The target is [ribosomal protein bS18]-alanine N-acetyltransferase from Bacillota.

Target sequence: MNYRLTPMERAHLPQAAELERQCFSDPWTEAQLAGELDNELLSLSAAVGEDGTVLGYAEVRVILDEGTLERIAVAPRYRRQGIAEALLDAYIQYGREHLAFLTLEVRAGNAPAIALYEKLGFREVGRRKNYYRAEHEDALLMTVEFDRHG

Starting minibinder: SEEEEFLRLGEEMRRRLGVDLNDPEFVRIYRRVMRGNPNPKEAFREAVKVFAAKKFLKAFLKFLEEQ

Here is the predicted structure of the unmutated complex.
Amino acid sequence: MNYRLTPMERAHLPQAAELERQCFSDPWTEAQLAGELDNELLSLSAAVGEDGTVLGYAEVRVILDEGTLERIAVAPRYRRQGIAEALLDAYIQYGREHLAFLTLEVRAGNAPAIALYEKLGFREVGRRKNYYRAEHEDALLMTVEFDRHG
Amino acid sequence: SEEEEFLRLGEEMRRRLGVDLNDPEFVRIYRRVMRGNPNPKEAFREAVKVFAAKKFLKAFLKFLEEQ
């Protein structure tokens, strides 16, 4: 499906909330997403199809020149089309000139996500034991560092 | 000390981000933050974070438009 990357806007929120329910066991609500959209430290970007369908989105927090991927979701029916990769690559390409690094935390057992992040240049830099307490699962801290100036 | 932290944050903003603290956008943000929480050190700290994030967002949006 043809799509473009665009800043997330309020018109996207109903679909983003539905996407959350499809992707996560503890989905963010539309109200929570609206709060994220109002936060000036957060960048929310969406992959939007030609017909206005929200295929996926990502949220990055920026503090000074340090970026953190807080959330990324792609609708199950649109997976394996490179949408998550495209969203992240936009932040990585921009980050090379504007951020010191981009970092994330991911479940240690999420091999597909880890493989994608490694493909994009993320490397494991730490591990938080039993971070996901309900699942008794570690979190991997993965980071891509940029040569911001040169 | 808080004074040392304040000066360090300002210097980081100049050094890491190349941002002029007299930028009209920074001043507008600082005044807005001061209205909500009239504590000069906290307002400056928050304004620096907001300004840096908005600079990122503005440039990122331009990057997306050029794709």

Every structure and outcome here is a computed prediction, and no binding has been measured.

## Variant 1

Problem: What happens when the starting binder takes E12Q in helix 1 together with A53R, K54T and A59S in helix 3?

Solution: The variant ranks lower and cannot be placed reliably on the target. Originally, binder A53 rests on target L41, A59 rests on target Y94, and K54 pairs with target E40, while E12 has no lasting contact. Crowding by arginine or loss of the charge pair may hurt, but no single change can be blamed.

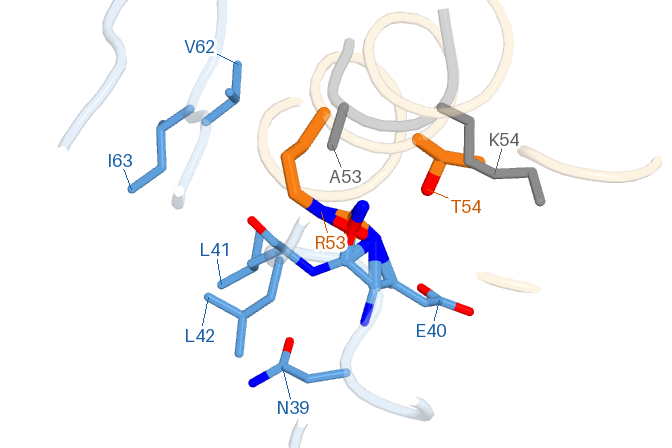
A53R and K54T near target E40, L41 and V62, with old side chains gray, new ones orange and target residues blue. Only one of the repeated predictions is pictured each time, with dashes for its possible hydrogen bonds; only those that persist from model to model count as bonds in the text.

## Variant 2

Problem: How does the starting design respond to L57R in helix 3?

Solution: The modelled interaction gets stronger, making this the running best. Leucine lies against target S43. Arginine keeps that contact and adds hydrogen bonds to the backbone of target L37 and L42, suggesting that a long hydrogen-bond donor makes better use of this polar patch. Nearby contacts shift too: binder L64 gains target S45, while binder F56 loses target Y91.

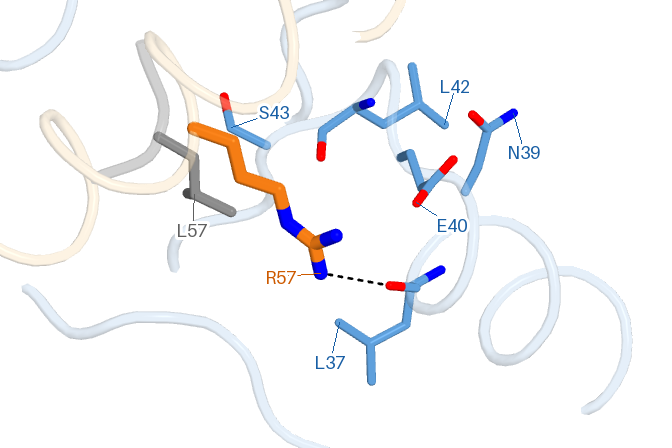
L57R with target L37, E40, L42 and S43.

## Variant 3

Problem: What does F60E do in the binder's helix 3?

Solution: It is computed to be unfavorable. Phenylalanine sits against A90, Y91 and Y94 on a target helix, whereas the glutamate variant has no dependable pose. A carboxylate is probably a poor partner for this largely nonpolar surface, where it would shed water with little compensation.

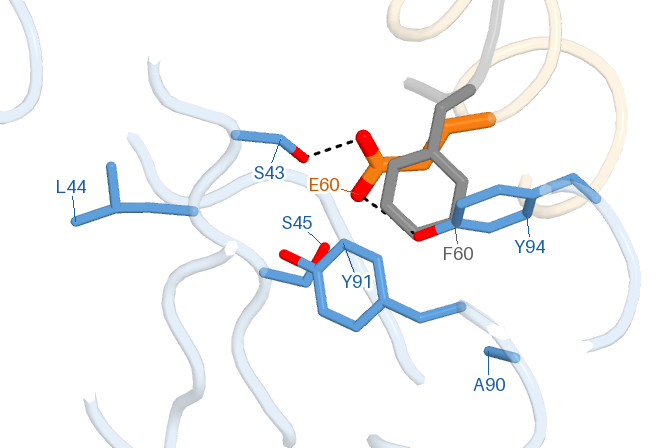
F60E with target A90, Y91 and Y94.

## Variant 4

Problem: Does the extra carbon of V50I in helix 3 matter?

Solution: The rank stays about the same, and the change is not kept. Valine only grazes E40 and L41 in a target loop. Isoleucine makes fuller contact with E40, but binder L64 loses target P7, so the gain and loss may cancel.

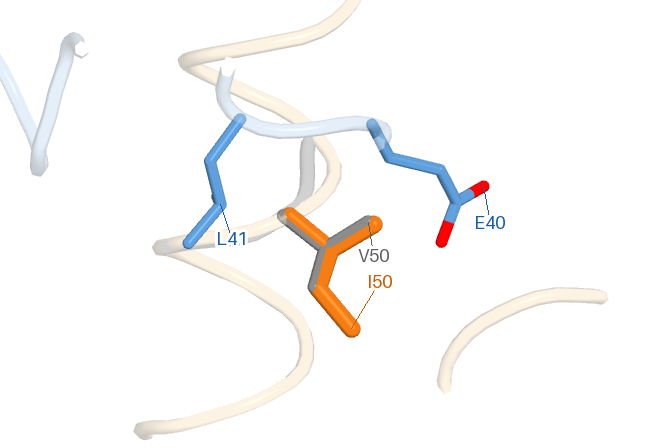
V50I beside target E40 and L41.

## Variant 5

Problem: How does F60L, an aromatic-to-aliphatic change in helix 3, fare?

Solution: It is inferior by the score. The packing of phenylalanine against target A90, Y91 and Y94 gives way to an uncertain placement of the binder. Since leucine is also hydrophobic, the ring's size and flat shape seem to matter beside these tyrosines.

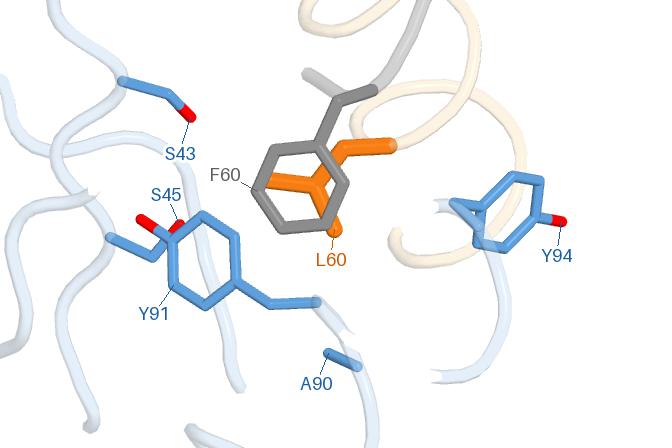
F60L with target A90, Y91 and Y94.

## Variant 6

Problem: What comes of Q67R in the binder's C-terminal tail?

Solution: The variant ties with the running best, which stays in place. Glutamine brushes target R4, while arginine hydrogen-bonds to target Q93. Among other shifts, binder R57 loses its contacts with target L42 and S43, which may offset the new bond.

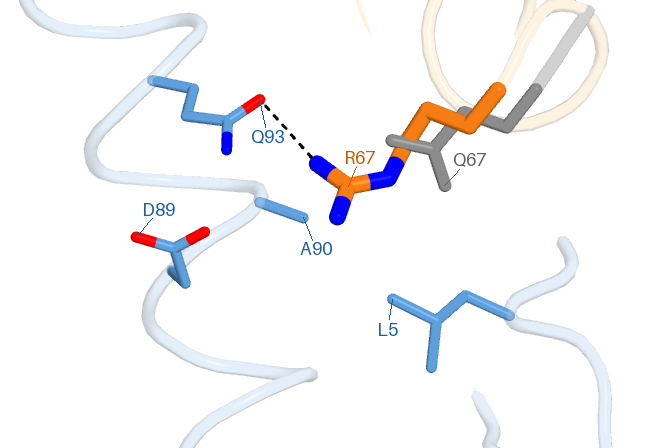
Q67R near target L5, D89, A90 and Q93.

## Variant 7

Problem: What is the effect of L61R, late in helix 3?

Solution: It ranks higher and joins L57R in the running best. Leucine touches target P7, and arginine preserves that packing while forming a salt bridge with E9 in a target loop. Its hydrocarbon stem and charged tip appear well matched to a proline beside an acid. The gain comes even though binder R57 loses its backbone bonds to target L37 and L42.

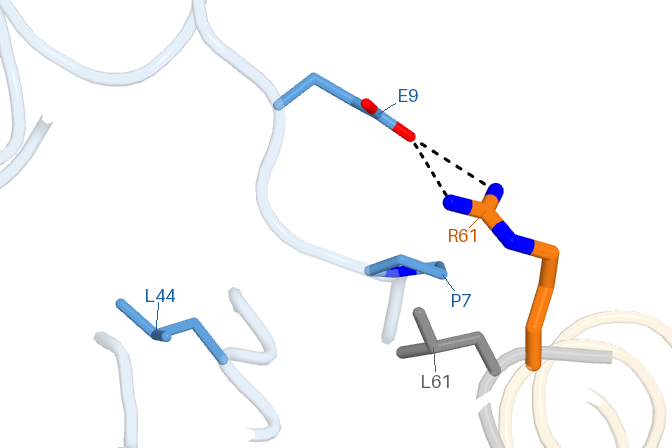
L61R with target P7, E9 and L44.

## Variant 8

Problem: Does V48I in helix 3 alter the prediction?

Solution: It is computed to be about neutral and is not retained. Valine and isoleucine both only skim L64 in a target loop, so the added carbon apparently finds little to contact.

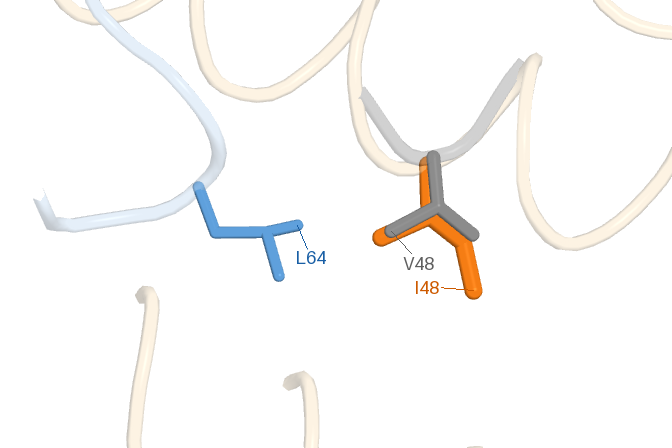
V48I beside target L64.

## Variant 9

Problem: How do K49F, F60L, R61L and F63Q behave together in helix 3?

Solution: The variant ranks far lower, with no trustworthy pose. In the running best, K49 lies on target I63 and L64, R61 engages target P7 and E9, and F60 and F63 cover the target helix around A90 and Y94. F60L is unfavorable alone and R61L reverses a favorable change, so both plausibly contribute. The effects of the other changes cannot be separated.

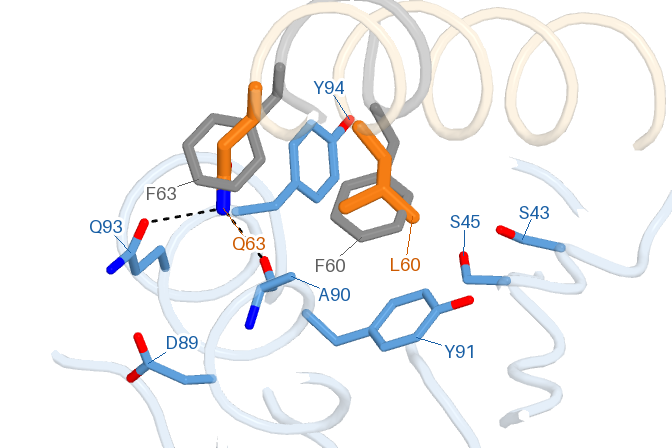
F60L and F63Q with target A90, Y91, Q93 and Y94.

## Variant 10

Problem: What if helix 3 carries F60R?

Solution: The modelled interaction gets much weaker. Arginine keeps phenylalanine's contact with target Y94 but leaves A90 and Y91, instead touching target P7 and hydrogen-bonding to S43, S45 and the L44 backbone. Binder K54 also loses its salt bridge to target E40. The new polar bonds apparently cannot repay the loss of aromatic packing.

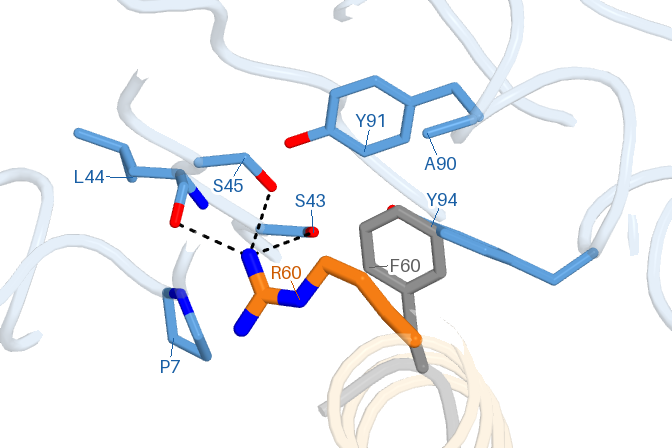
F60R among target P7, S43, L44, S45, Y91 and Y94.

## Variant 11

Problem: Where do A53F, F56E, F63T and L64W, all in helix 3, leave the binder?

Solution: It is far inferior by the score, and its position on the target becomes uncertain. Beforehand, binder A53 meets target L41, F56 nestles among target V62, Y91, Y94 and L99, F63 meets target A90 and Y94, and binder L64 meets target T6 and P7. Charge in a hydrophobic pocket and mismatched sizes are plausible causes, though none is isolated.

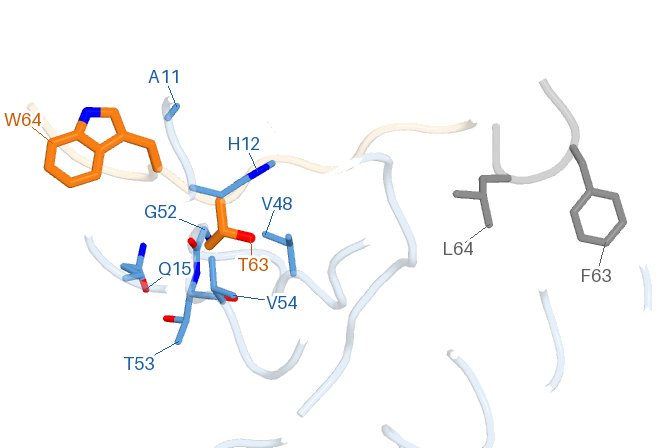
L64W and F63T, with the variant laid onto the earlier design's pose, near target A11, H12, Q15 and V54.

## Variant 12

Problem: What follows when K54L removes a charge from helix 3?

Solution: The rank hardly moves, and lysine stays. Its salt bridge with target E40 is replaced by leucine packing against the same residue, while binder R57 loses contact with E40. This charge pair therefore seems dispensable.

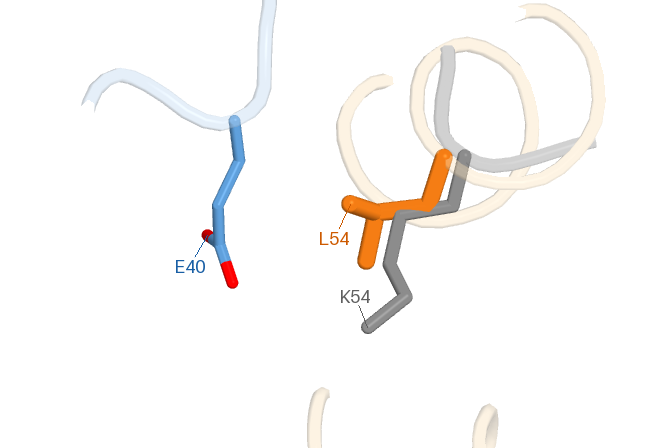
K54L beside target E40.

## Variant 13

Problem: How does A59G in helix 3 compare with the running best?

Solution: It is superior by the score and is carried forward. Alanine presses on target Y94, glycine scarcely reaches it, and binder F56 gains contact with target H98. Glycine usually costs helix stability, but here removing the methyl group may let the neighboring ring settle more fully against the target.

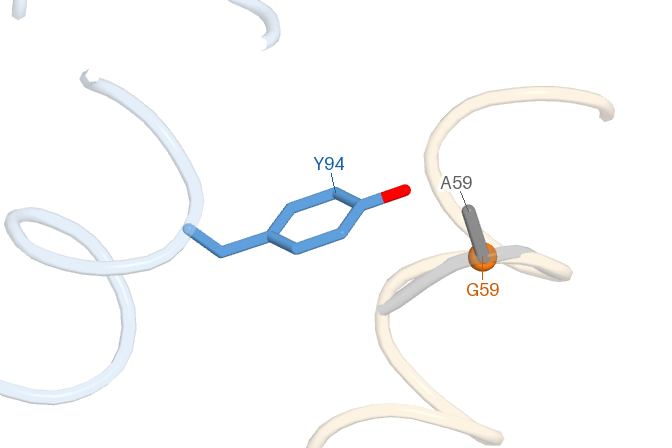
A59G beside target Y94.

## Variant 14

Problem: What does the smaller side chain of F56V do in helix 3?

Solution: The change is computed to be unfavorable. Valine retains target V62 and L99 but loses phenylalanine's contacts with target Y91, Y94 and H98. It seems too short to span the pocket, and a new contact between binder A53 and target V62 does not make up the difference.

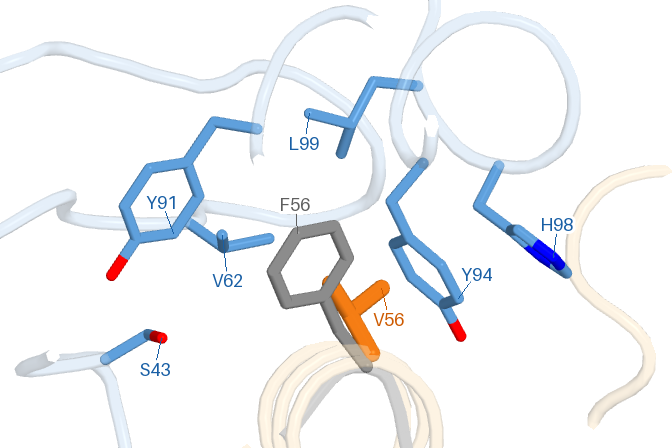
F56V among target V62, Y91, Y94, H98 and L99.

## Variant 15

Problem: What results from R16Y in helix 1, R32A in helix 2, and A52D and F56S in helix 3?

Solution: The variant ranks far lower, and no credible pose emerges. In the running best, R16 and R32 form salt bridges with target D65 and E40 respectively, A52 touches target L64, and F56 fills its pocket. Losing that ring is a likely factor given F56V, but any of the changes could contribute.

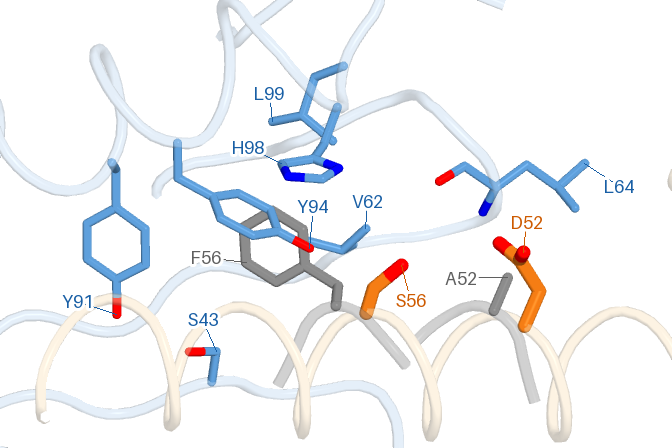
F56S and A52D with target V62, L64, Y91, Y94 and L99.

## Variant 16

Problem: Does K54R, exchanging one positive side chain for another in helix 3, make a difference?

Solution: The modelled interaction is essentially unchanged, so the running best stands. Lysine both packs against and pairs with target E40, while arginine keeps just the salt bridge. Together with K54L, this suggests a tolerant position.

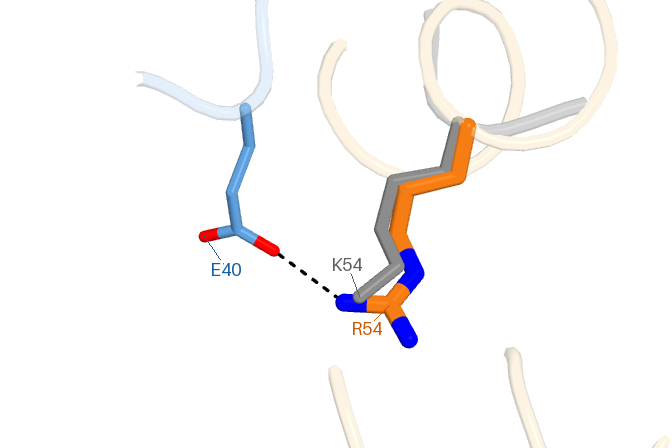
K54R beside target E40.

## Variant 17

Problem: How does the binder fare with G59L in helix 3?

Solution: It ranks lower. Leucine makes firm contact with target Y94, which glycine hardly meets, but binder F56 loses target H98 and binder L64 loses target L5. Bulk here may prop the helix away from its other partners, and a new salt bridge from binder R16 to target E66 does not compensate.

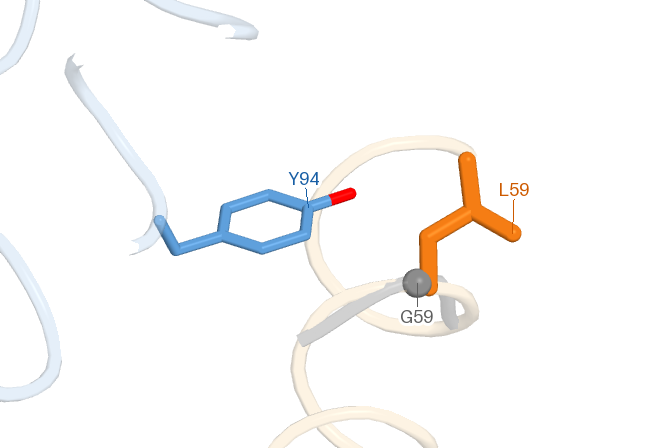
G59L beside target Y94.

## Variant 18

Problem: What happens with F6M in helix 1 plus R45K, V48I and V50I in helix 3?

Solution: The combination is computed to be favorable and becomes the running best. Before and after, binder positions 6 and 45 lack persistent target contacts, 48 skims target L64, and 50 rests on target E40. Binder K54 even loses its salt bridge to E40. The contacts do not explain the gain, and no single change earns the credit; V48I and V50I are each neutral alone in earlier designs.

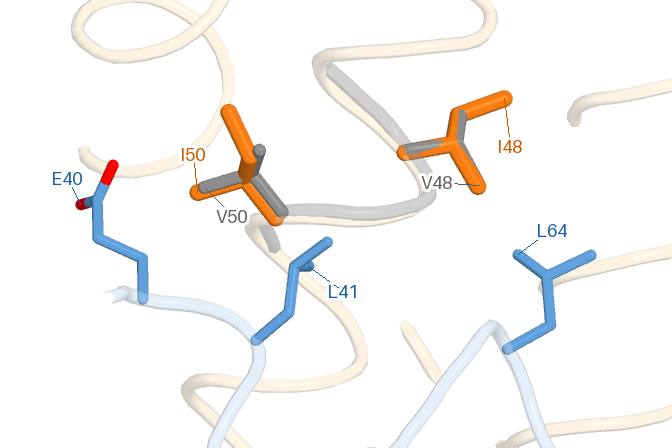
V50I and V48I with target E40, L41 and L64.

## Variant 19

Problem: What is the outcome of A53V in helix 3?

Solution: The modelled interaction gets weaker. Valine keeps alanine's contact with target L41 and adds target V62, but binder I50 comes away from target E40. A branched side chain may be too bulky for this spot, disturbing the packing around it.

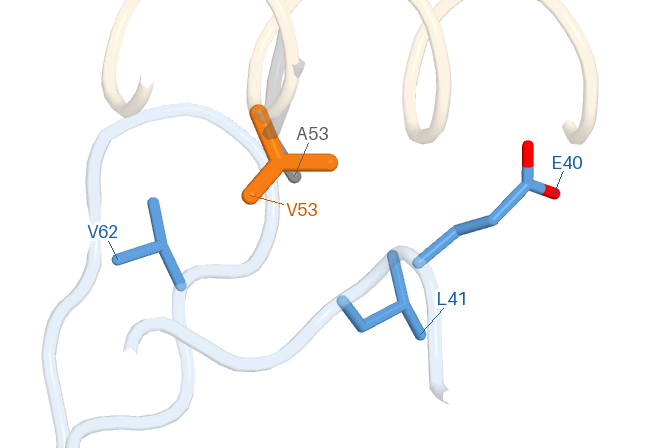
A53V with target E40, L41 and V62.

## What the predictions favor

The overall best is variant 18, which ranks far higher than the start and carries F6M, R45K, V48I, V50I, L57R, A59G and L61R.

Final sequence: SEEEEMLRLGEEMRRRLGVDLNDPEFVRIYRRVMRGNPNPKEAFKEAIKIFAAKKFRKGFRKFLEEQ

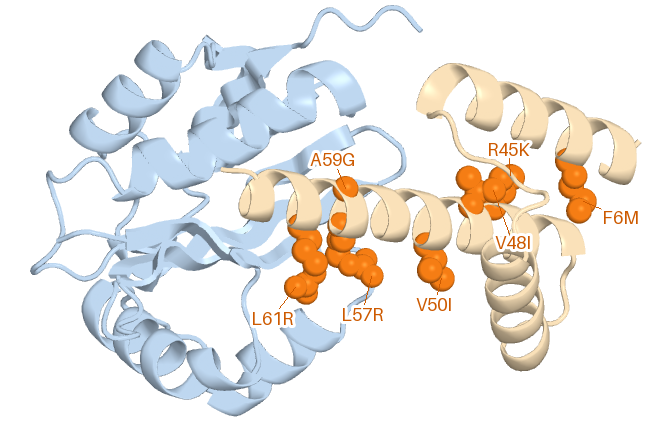
The final complex, with the target pale blue, the binder pale orange and side chains that differ from the start as orange spheres.

The predictions favor an aromatic center on binder helix 3. F56 spans the pocket of target V62, Y91, Y94, H98 and L99, and F60 lies on target A90, Y91 and Y94. Binder F63 and L64 extend this nonpolar face, though neither is varied alone.

Beside that center, arginine is preferred to leucine at binder 57, near target S43 and the E40 backbone, and at 61, where it reaches target P7 and E9. Small residues suit the close approaches: alanine at 53 and glycine at 59. Binder R16 and R32 pair with target D65 and E40, although their individual worth is untested, while positions 54 and 67 tolerate the changes tried.

The predictions argue against replacing the rings at binder 56 and 60 or adding bulk at 53 and 59, even when the substitute makes new contacts of its own.